Target: a bacterial TfoX N-terminal domain-containing protein.

Target sequence: MTSNELFESIAAKLLSDETITRKKMFGSTGLSIGGKIFARLVKGKLVVKLPRERVEALTLSGMGEPFDPGHGRLMKAWVAVTATAGDEWLTLAEAARDFVGSEPGR

Starting minibinder sequence: NEEEEQEELREQLKEIHRMLERFKDVDPDARFWYNLVRRALNGEEEISESFVEAAKTFFFLEVDDLEKKLREYLAQ

This is the structural model for those sequences.
């Protein structure tokens, strides 16, 4: 199973919840809850928004690293999870959905 | 052709630059990207598909947090 196929399988599961939608901007797409992006596939890695402590734990375990969009300036709330940790992708996407969905800021 | 492709990339950067402007004073990463895109539009940096994609990705992922920061700033 390719990383794209795995992501789309996860997306199909999460989209069964009516509060979850695909959001598109500038030709980029991702999964959103209440209009807020929580997960996207970037260059074969699952990029998800998680609490900073969780991002740090995933980095220490070697499953992921803080996301760099391509110029060396890290996005500290986003972790890029490797495809070799593909068995964890659904769990991590669900955690990101719950985290972003619970964020204050309205 | 190459000239048309570069014009399309440039127009995308202009839009991203305009969108980042609202946030440049409330977020250090938004300020960094605002200034870097401005330099590219002024010919001080190369405009490539990968550069444009990086700027778009930053904004796409961060816009919700940036809006929150702006609201908090304006409420002070």
């Amino acid at each position: 199973m390719t990383s794209n196929e795995l992501f789309e399988s996860i997306a199909a599961k999460l989209l069964s919840d009516e509060t979850i939608t695909r959001k598109k901007m500038f030709g980029s797409t991702g999964l959103s809850i209440g209009g807020k992006i929580f997960a996207r596939l970037v260059k074969g890695k699952l990029v998800v928004k998680l609490p900073r402590e969780r991002v740090e734990a995933l980095t220490l375990s070697g499953m992921g690293e803080p996301f760099d969009p391509g110029h060396g300036r890290l996005m500290k709330a986003w972790v890029a999870v490797t495809a070799t940790a593909g068995d964890e992708w659904l769990t991590l996407a669900e955690a990101a959905r719950d985290f972003v969905g619970s964020e204050p800021g309205r | 052709n190459e000239e048309e492709e570069q014009e399309e990339l440039r127009e995308q950067l202009k839009e991203i630059h305009r969108m980042l402007e609202r946030f440049k004073d409330v977020d250090p990463d938004a300020r960094f990207w605002y200034n870097l895109v401005r330099r590219a539009l002024n010919g001080e940096e190369e405009i490539s598909e990968s550069f444009v994609e990086a700027a778009k990705t930053f904004f796409f992922l961060e816009v919700d947090d940036l809006e929150k920061k702006l609201r908090e700033y304006l409420a002070q």

All structures and binding effects were computed rather than measured, and may be in error.

## Round 1

D29W/W33Y/F59P was predicted to weaken binding greatly, leaving the starting design as the current lead. Binder Asp29 had formed a salt bridge with target Arg73, Trp33 had rested on target His71, and Phe59 on target Met25 and Phe26. The variant could not be placed reliably. Losing the charge pair and putting proline into helix 3 were both plausible causes.

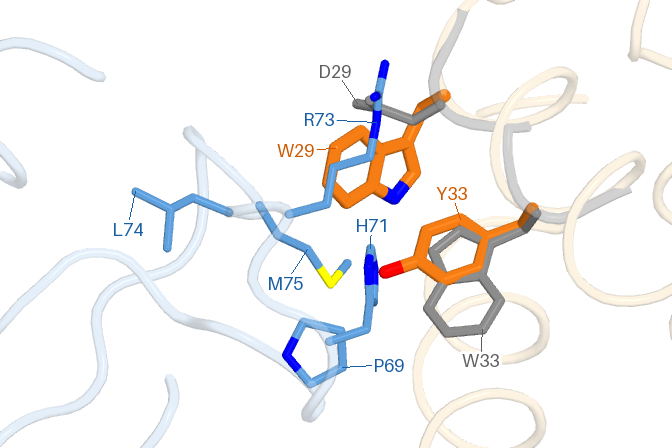
D29W/W33Y overlaid on the earlier pose near target His71 and Arg73, with old side chains gray, new ones orange and target residues blue. Here and below, any dashes link polar atoms that lie close in one sampled model; a bond that most other predictions lack is treated as absent in the text.

## Round 2

F58L/R71H fell far short of the current lead in silico. Binder Phe58 had covered target Met75, and Arg71 had hydrogen-bonded to the backbone of target Gly105. No dependable complex emerged, perhaps because the shorter side chains could not reach these partners.

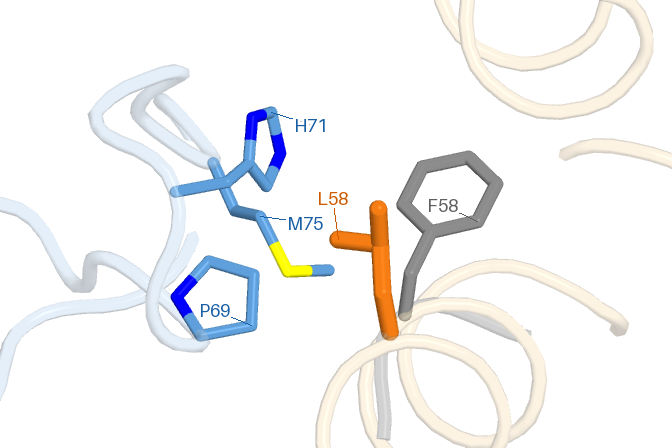
F58L overlaid on the earlier pose, beside target Pro69, His71 and Met75.

## Round 3

M19L/K56G/D64H/D65G underperformed in silico. Binder Leu19 kept the contact with target Phe26, but Gly56 lost lysine's hydrogen bond to that residue's backbone and most of its packing. Binder His64 bonded to the target backbone at Gly35 instead of Ile37, and Gly65 gave up a salt bridge with target Lys49. The glycines may also have loosened helix 3.

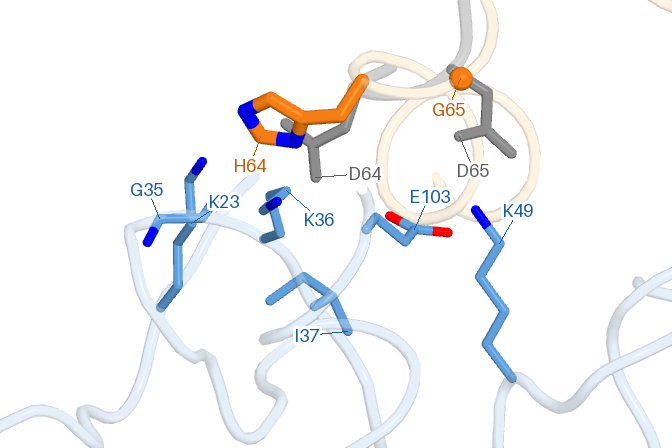
D64H/D65G with target Gly35, Lys36, Ile37 and Lys49.

## Round 4

With A54V/L61V, predicted binding weakened sharply, and the pose became uncertain. Binder Leu61 had nestled against target Phe67, Met75 and Trp78, while Ala54 had grazed target Pro69 and Gly70. Valine is shorter than leucine and, being β-branched, less suited to a helix, so it may have underfilled this hydrophobic pocket or destabilized helix 3.

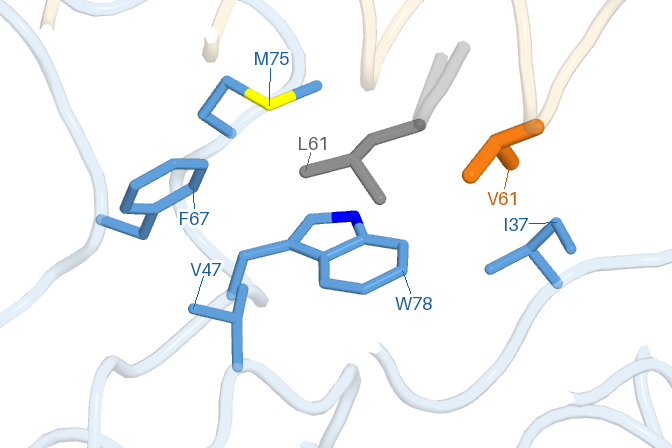
L61V facing target Phe67, Met75 and Trp78.

## Round 5

E53R/A54Y/F58L/L61I underperformed heavily in silico and gave no trustworthy pose. Binder Glu53 had paired with target Arg40, which an arginine would be expected to repel. Binder Tyr54 may have crowded the target loop at Pro69 and Gly70, while the other replacements reshaped side chains that had lain against target Met75.

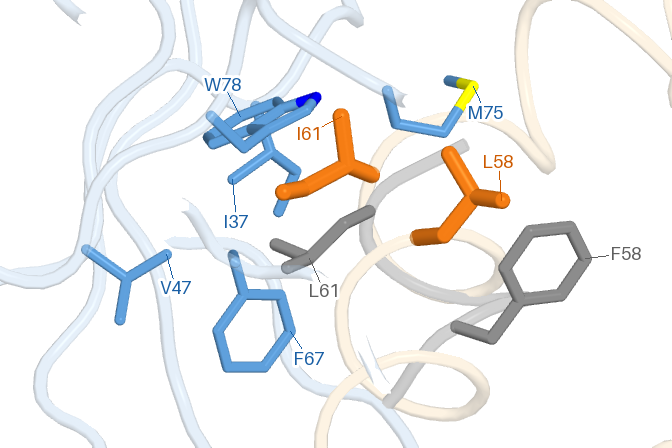
F58L/L61I near target Phe67, Met75 and Trp78.

## Round 6

I16A/P28E/E53D/F60Y was predicted to weaken binding. Binder Tyr60 retained much of phenylalanine's packing on the target strands and added hydrogen bonds to the backbone of target Lys23 and Gly30. However, binder Ala16 no longer reached target Phe26, and the binder lost both the Glu53 salt bridge and the Thr57 hydrogen bond to target Arg40. These losses may have outweighed the new bonds.

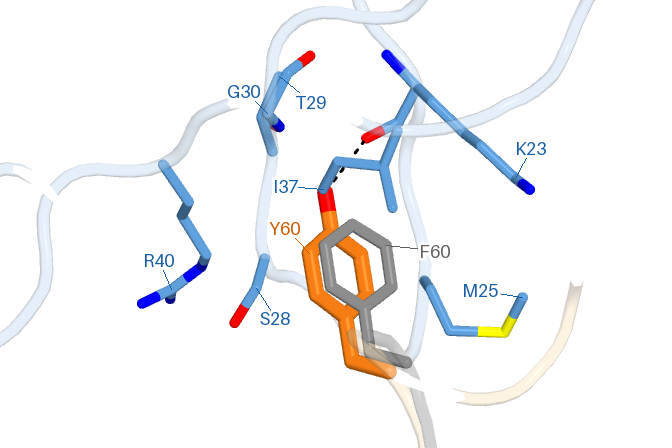
F60Y among target Lys23, Met25, Gly30 and Arg40.

## Round 7

E15L/F32Y/K56S/L61V fared much worse in silico than the current lead. Binder Glu15 and Lys56 had contacted target Phe26, and Phe32 had leaned on target His71 and Arg73. Without a reliable pose the cause stayed open, although binder Val61 was shared with the large loss in round 4.

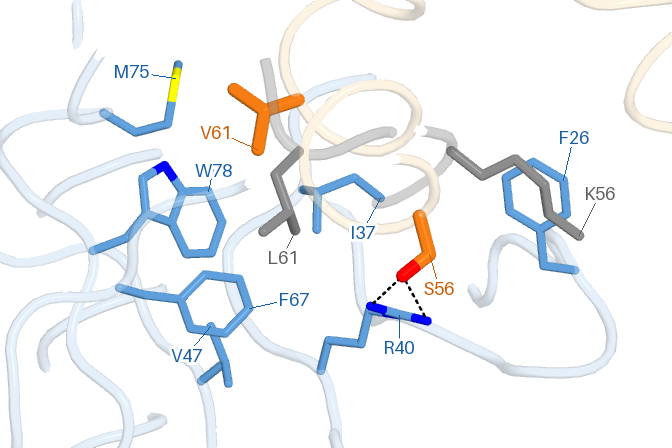
K56S/L61V with target Phe26, Phe67, Met75 and Trp78.

## Round 8

M19V/D29Q weakened predicted binding. Binder Val19 still met target Phe26, though Ile16 no longer did. Binder Gln29 only brushed target Leu74 and Met75, and the salt bridge with target Arg73 was gone. A neutral amide may be a poor substitute for that charge, but the looser packing could also have contributed.

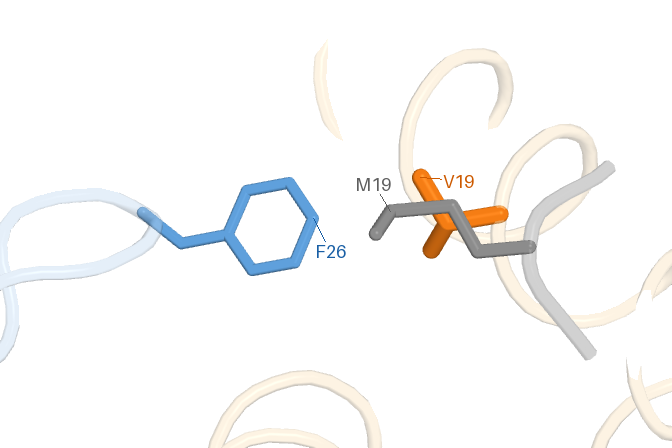
M19V beside target Phe26.

## Round 9

K56A/L61F/R71Y left predicted binding about unchanged and was not carried forward. Binder Phe61 kept leucine's partners and also reached target Met25, Ile37, Arg40 and Val47, suggesting that the pocket had room for a ring. Any gain may have been offset by the lost hydrogen bonds to the target backbone at Phe26 and Gly105, and by rearranged packing of binder Phe59 and Phe60.

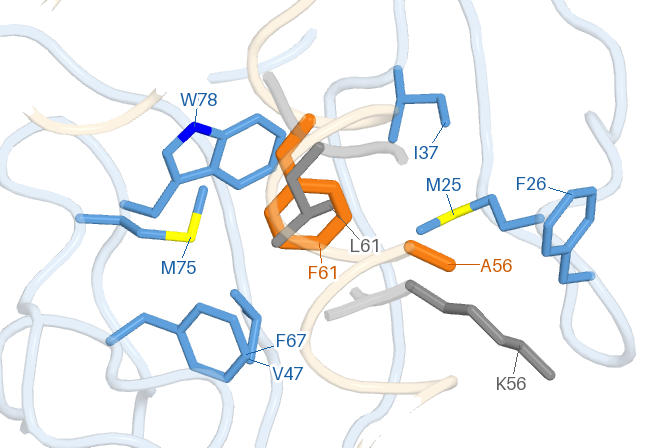
K56A/L61F with target Phe26, Ile37, Val47, Phe67 and Trp78.

## Round 10

M19Q/P28K/L61E/R71E was predicted to weaken binding severely, and no credible complex was obtained. Binder Glu61 was a likely contributor, since burying a carboxylate among target Phe67, Met75 and Trp78 would be costly. Binder Gln19 also offered target Phe26 a more polar neighbour than methionine had.

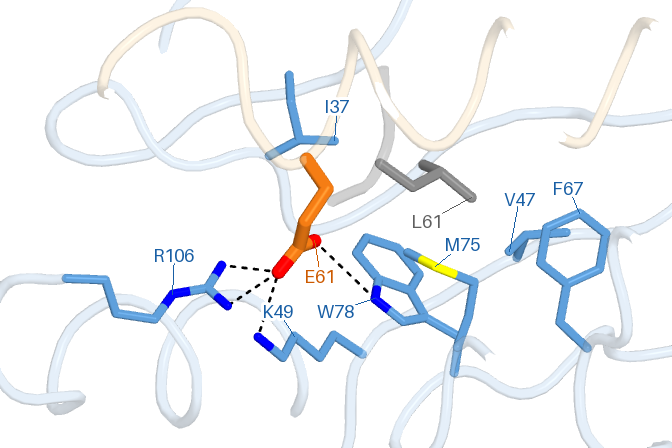
L61E near target Lys49, Phe67, Met75 and Trp78.

## Round 11

M19V/T57E/F58N/D64E underperformed by a wide margin in silico. Binder Thr57 had hydrogen-bonded to target Arg40 and sat against target Phe67 and Pro69, while Phe58 had covered target Met75. The new contacts could not be resolved, but glutamate and asparagine probably matched this largely nonpolar surface poorly.

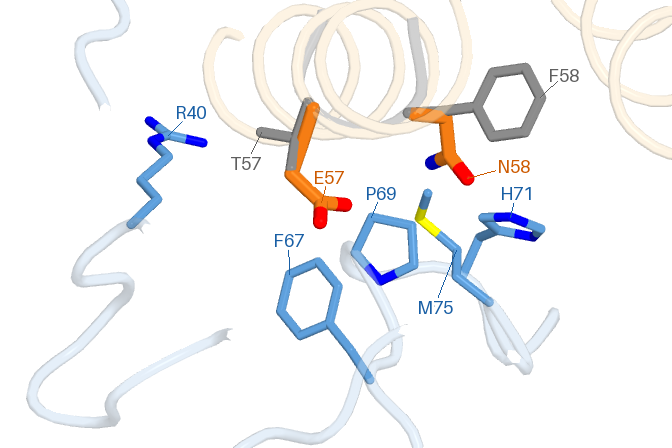
T57E/F58N overlaid on the earlier pose, near target Arg40, Phe67, Pro69 and Met75.

## Round 12

For E15L/D29F/R71T, much weaker binding was predicted, with no well-defined pose. The original side chains had engaged target Phe26, Arg73 and Gly105, respectively. As in rounds 1 and 8, removing the charge of binder Asp29 accompanied a loss, consistent with a role for its salt bridge.

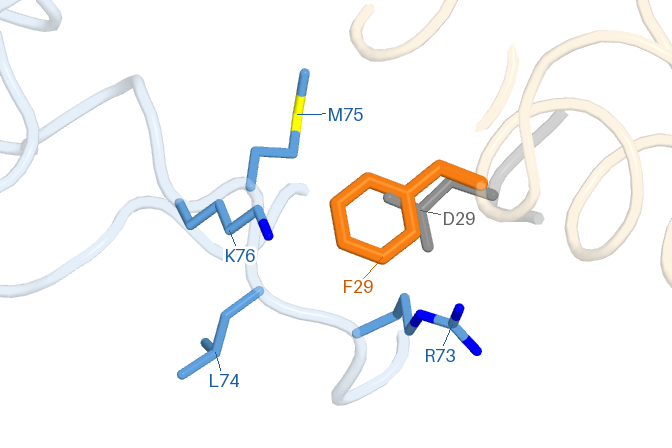
D29F beside target Arg73, Leu74 and Met75.

## Round 13

D29E/F32M/K56Y/L61I greatly underperformed the current lead in silico, and its placement was unreliable. Binder Glu29 preserved the charge facing target Arg73 but lengthened the side chain, and Met32 removed a ring from the same site. Binder Ile61 again put a β-branched residue at the pocket, although its effect could not be separated from the rest.

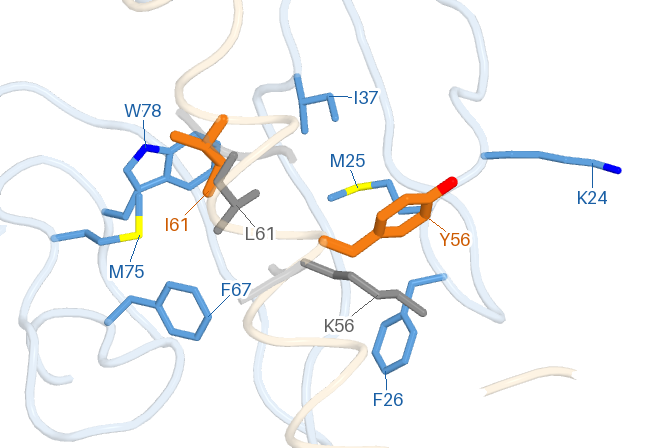
K56Y/L61I with target Phe26, Phe67, Met75 and Trp78.

## Round 14

F32T/F59R/F60S/L61F was predicted to weaken binding drastically. Binder Phe60 had spread across target Lys23 to Met25, Ser28 to Gly30, Ile37 and Arg40, a surface serine could hardly cover. No reliable pose was found. Because binder Phe61 had been tolerated in round 9, removal of the other aromatic rings seemed the likelier cause.

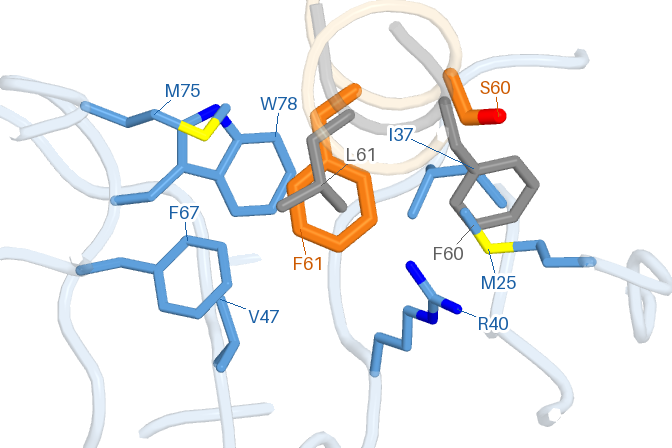
F60S/L61F among target Met25, Ile37, Arg40 and Trp78.

## Round 15

M19L/K68F outperformed the starting design in silico and became the current lead. Binder Lys68 had only skimmed target Pro104 and Gly105, whereas Phe68 settled against both, and Leu19 preserved the contact with target Phe26. Aromatic rings stack well on proline, which may explain the gain, though neither replacement was tested alone. The improvement came despite binder Glu15 leaving target Phe26 and binder Lys56 losing its hydrogen bond there.

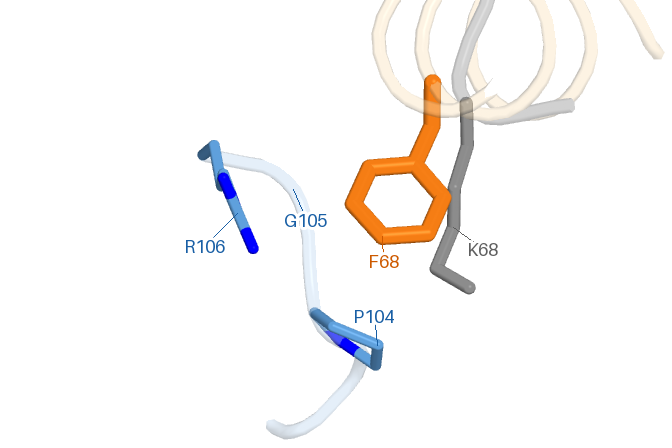
K68F beside target Pro104, Gly105 and Arg106.

## Round 16

E21G/P28E/F51L/D64G was predicted to strengthen binding, and all four replacements were kept. Binder Leu51 reached target His71, where Phe51 had made no lasting contact. Binder Gly64 surrendered a salt bridge with target Lys23 and a hydrogen bond to the Ile37 backbone, but nearby binder Phe60 and Leu61 gained packing on target Gly30 and Ile37, respectively. Helix 3 may thus have seated more closely. Binder Gly21 and Glu28 had no persistent target partners.

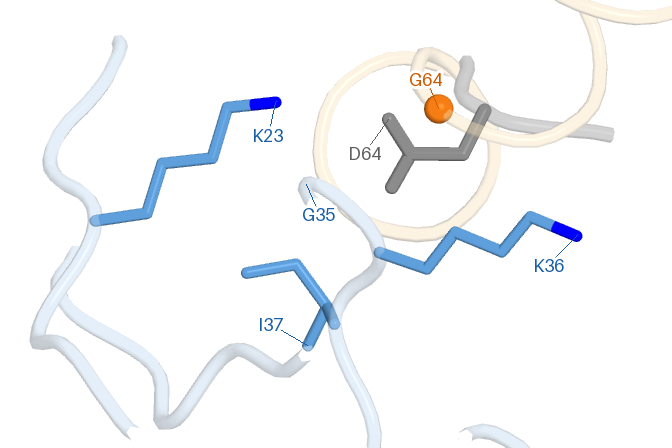
D64G near target Lys23, Gly35, Lys36 and Ile37.

## Round 17

F32W/L51K/E62S outperformed the current lead in silico and took its place. Binder Trp32 stayed against target Arg73, offering a larger ring suited to a cation–π interaction. Binder Lys51 kept the packing on target His71 and added a backbone hydrogen bond, while binder Ser50 also bonded to His71 and Trp33 shifted from it to target Pro69. A firmer hold on this loop may have outweighed the hydrogen bond to target Trp78 that was lost with binder Glu62.

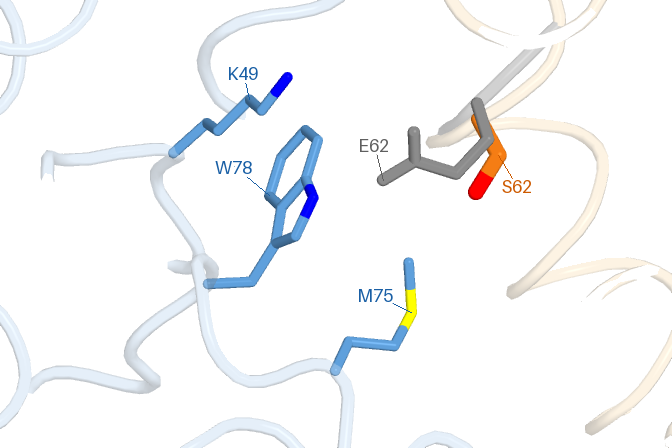
E62S with target Lys49, Met75 and Trp78.

## Round 18

L19E/E28G/F60W weakened predicted binding greatly and was discarded. Binder Glu19 lost leucine's contact with target Phe26, while position 28 remained marginal. Binder Trp60 retained only target Lys23, Met25 and Ile37, and binder Phe59 and Leu61 parted from target Met25 and Arg40, respectively. The indole may have been too bulky for this site, and the carboxylate ill suited to an aromatic partner.

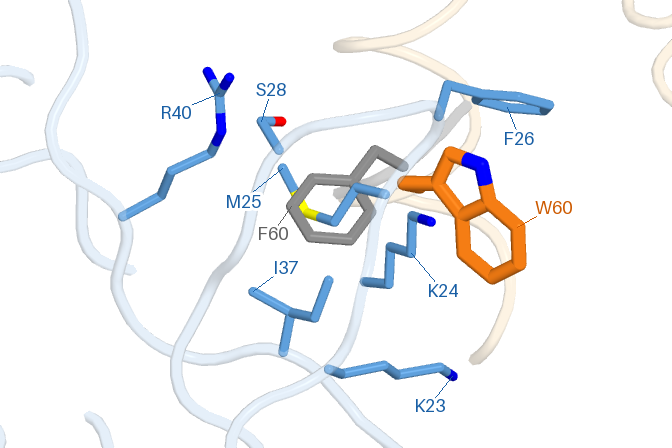
F60W among target Lys23, Met25, Ile37 and Arg40.

## Final design

The best design came from round 17 and far outperformed the starting design in silico. It carried M19L/E21G/P28E/F32W/F51K/E62S/D64G/K68F.

Final sequence: NEEEEQEELREQLKEIHRLLGRFKDVDEDARWWYNLVRRALNGEEEISESKVEAAKTFFFLSVGDLEFKLREYLAQ

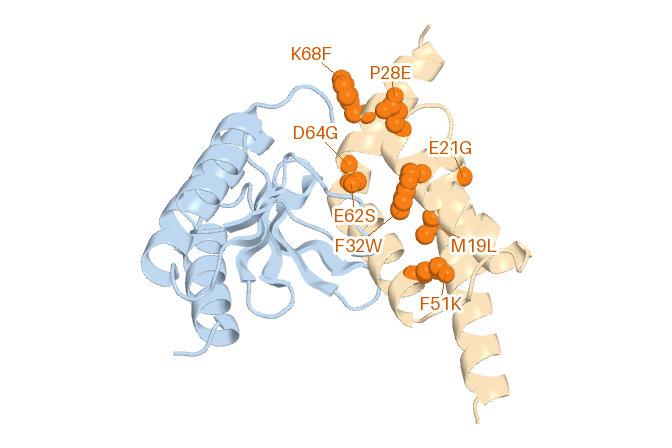
The final complex, with the target pale blue, the binder pale orange and side chains that differ from the start as orange spheres.

## What the predictions favored

Replacements were always made in groups, so preferences at single positions remain inferences. The predictions favored a hydrophobic core on binder helix 3: Phe60 across the target strands, and Leu61, or possibly phenylalanine, in the pocket of target Phe67, Met75 and Trp78. Binder Thr57, Phe58 and Phe59 flanked this core, and binder Ile16, Leu19 and Lys56 enclosed target Phe26.

Along the target loops, the favored binder held target Arg73 with Asp29 and aromatic residues at positions 32 and 33. It hydrogen-bonded to target His71 through Ser50 and Lys51, and laid Phe68 against target Pro104 and Gly105. Binder Asp65 paired with target Lys36 and Lys49, whereas the acids at binder positions 62 and 64 appeared dispensable.

The predictions disfavored designs that replaced binder Asp29, removed the rings at positions 58 to 60, enlarged Phe60, or put β-branched or acidic residues at position 61. They also argued against polar residues at binder position 19 and proline within helix 3.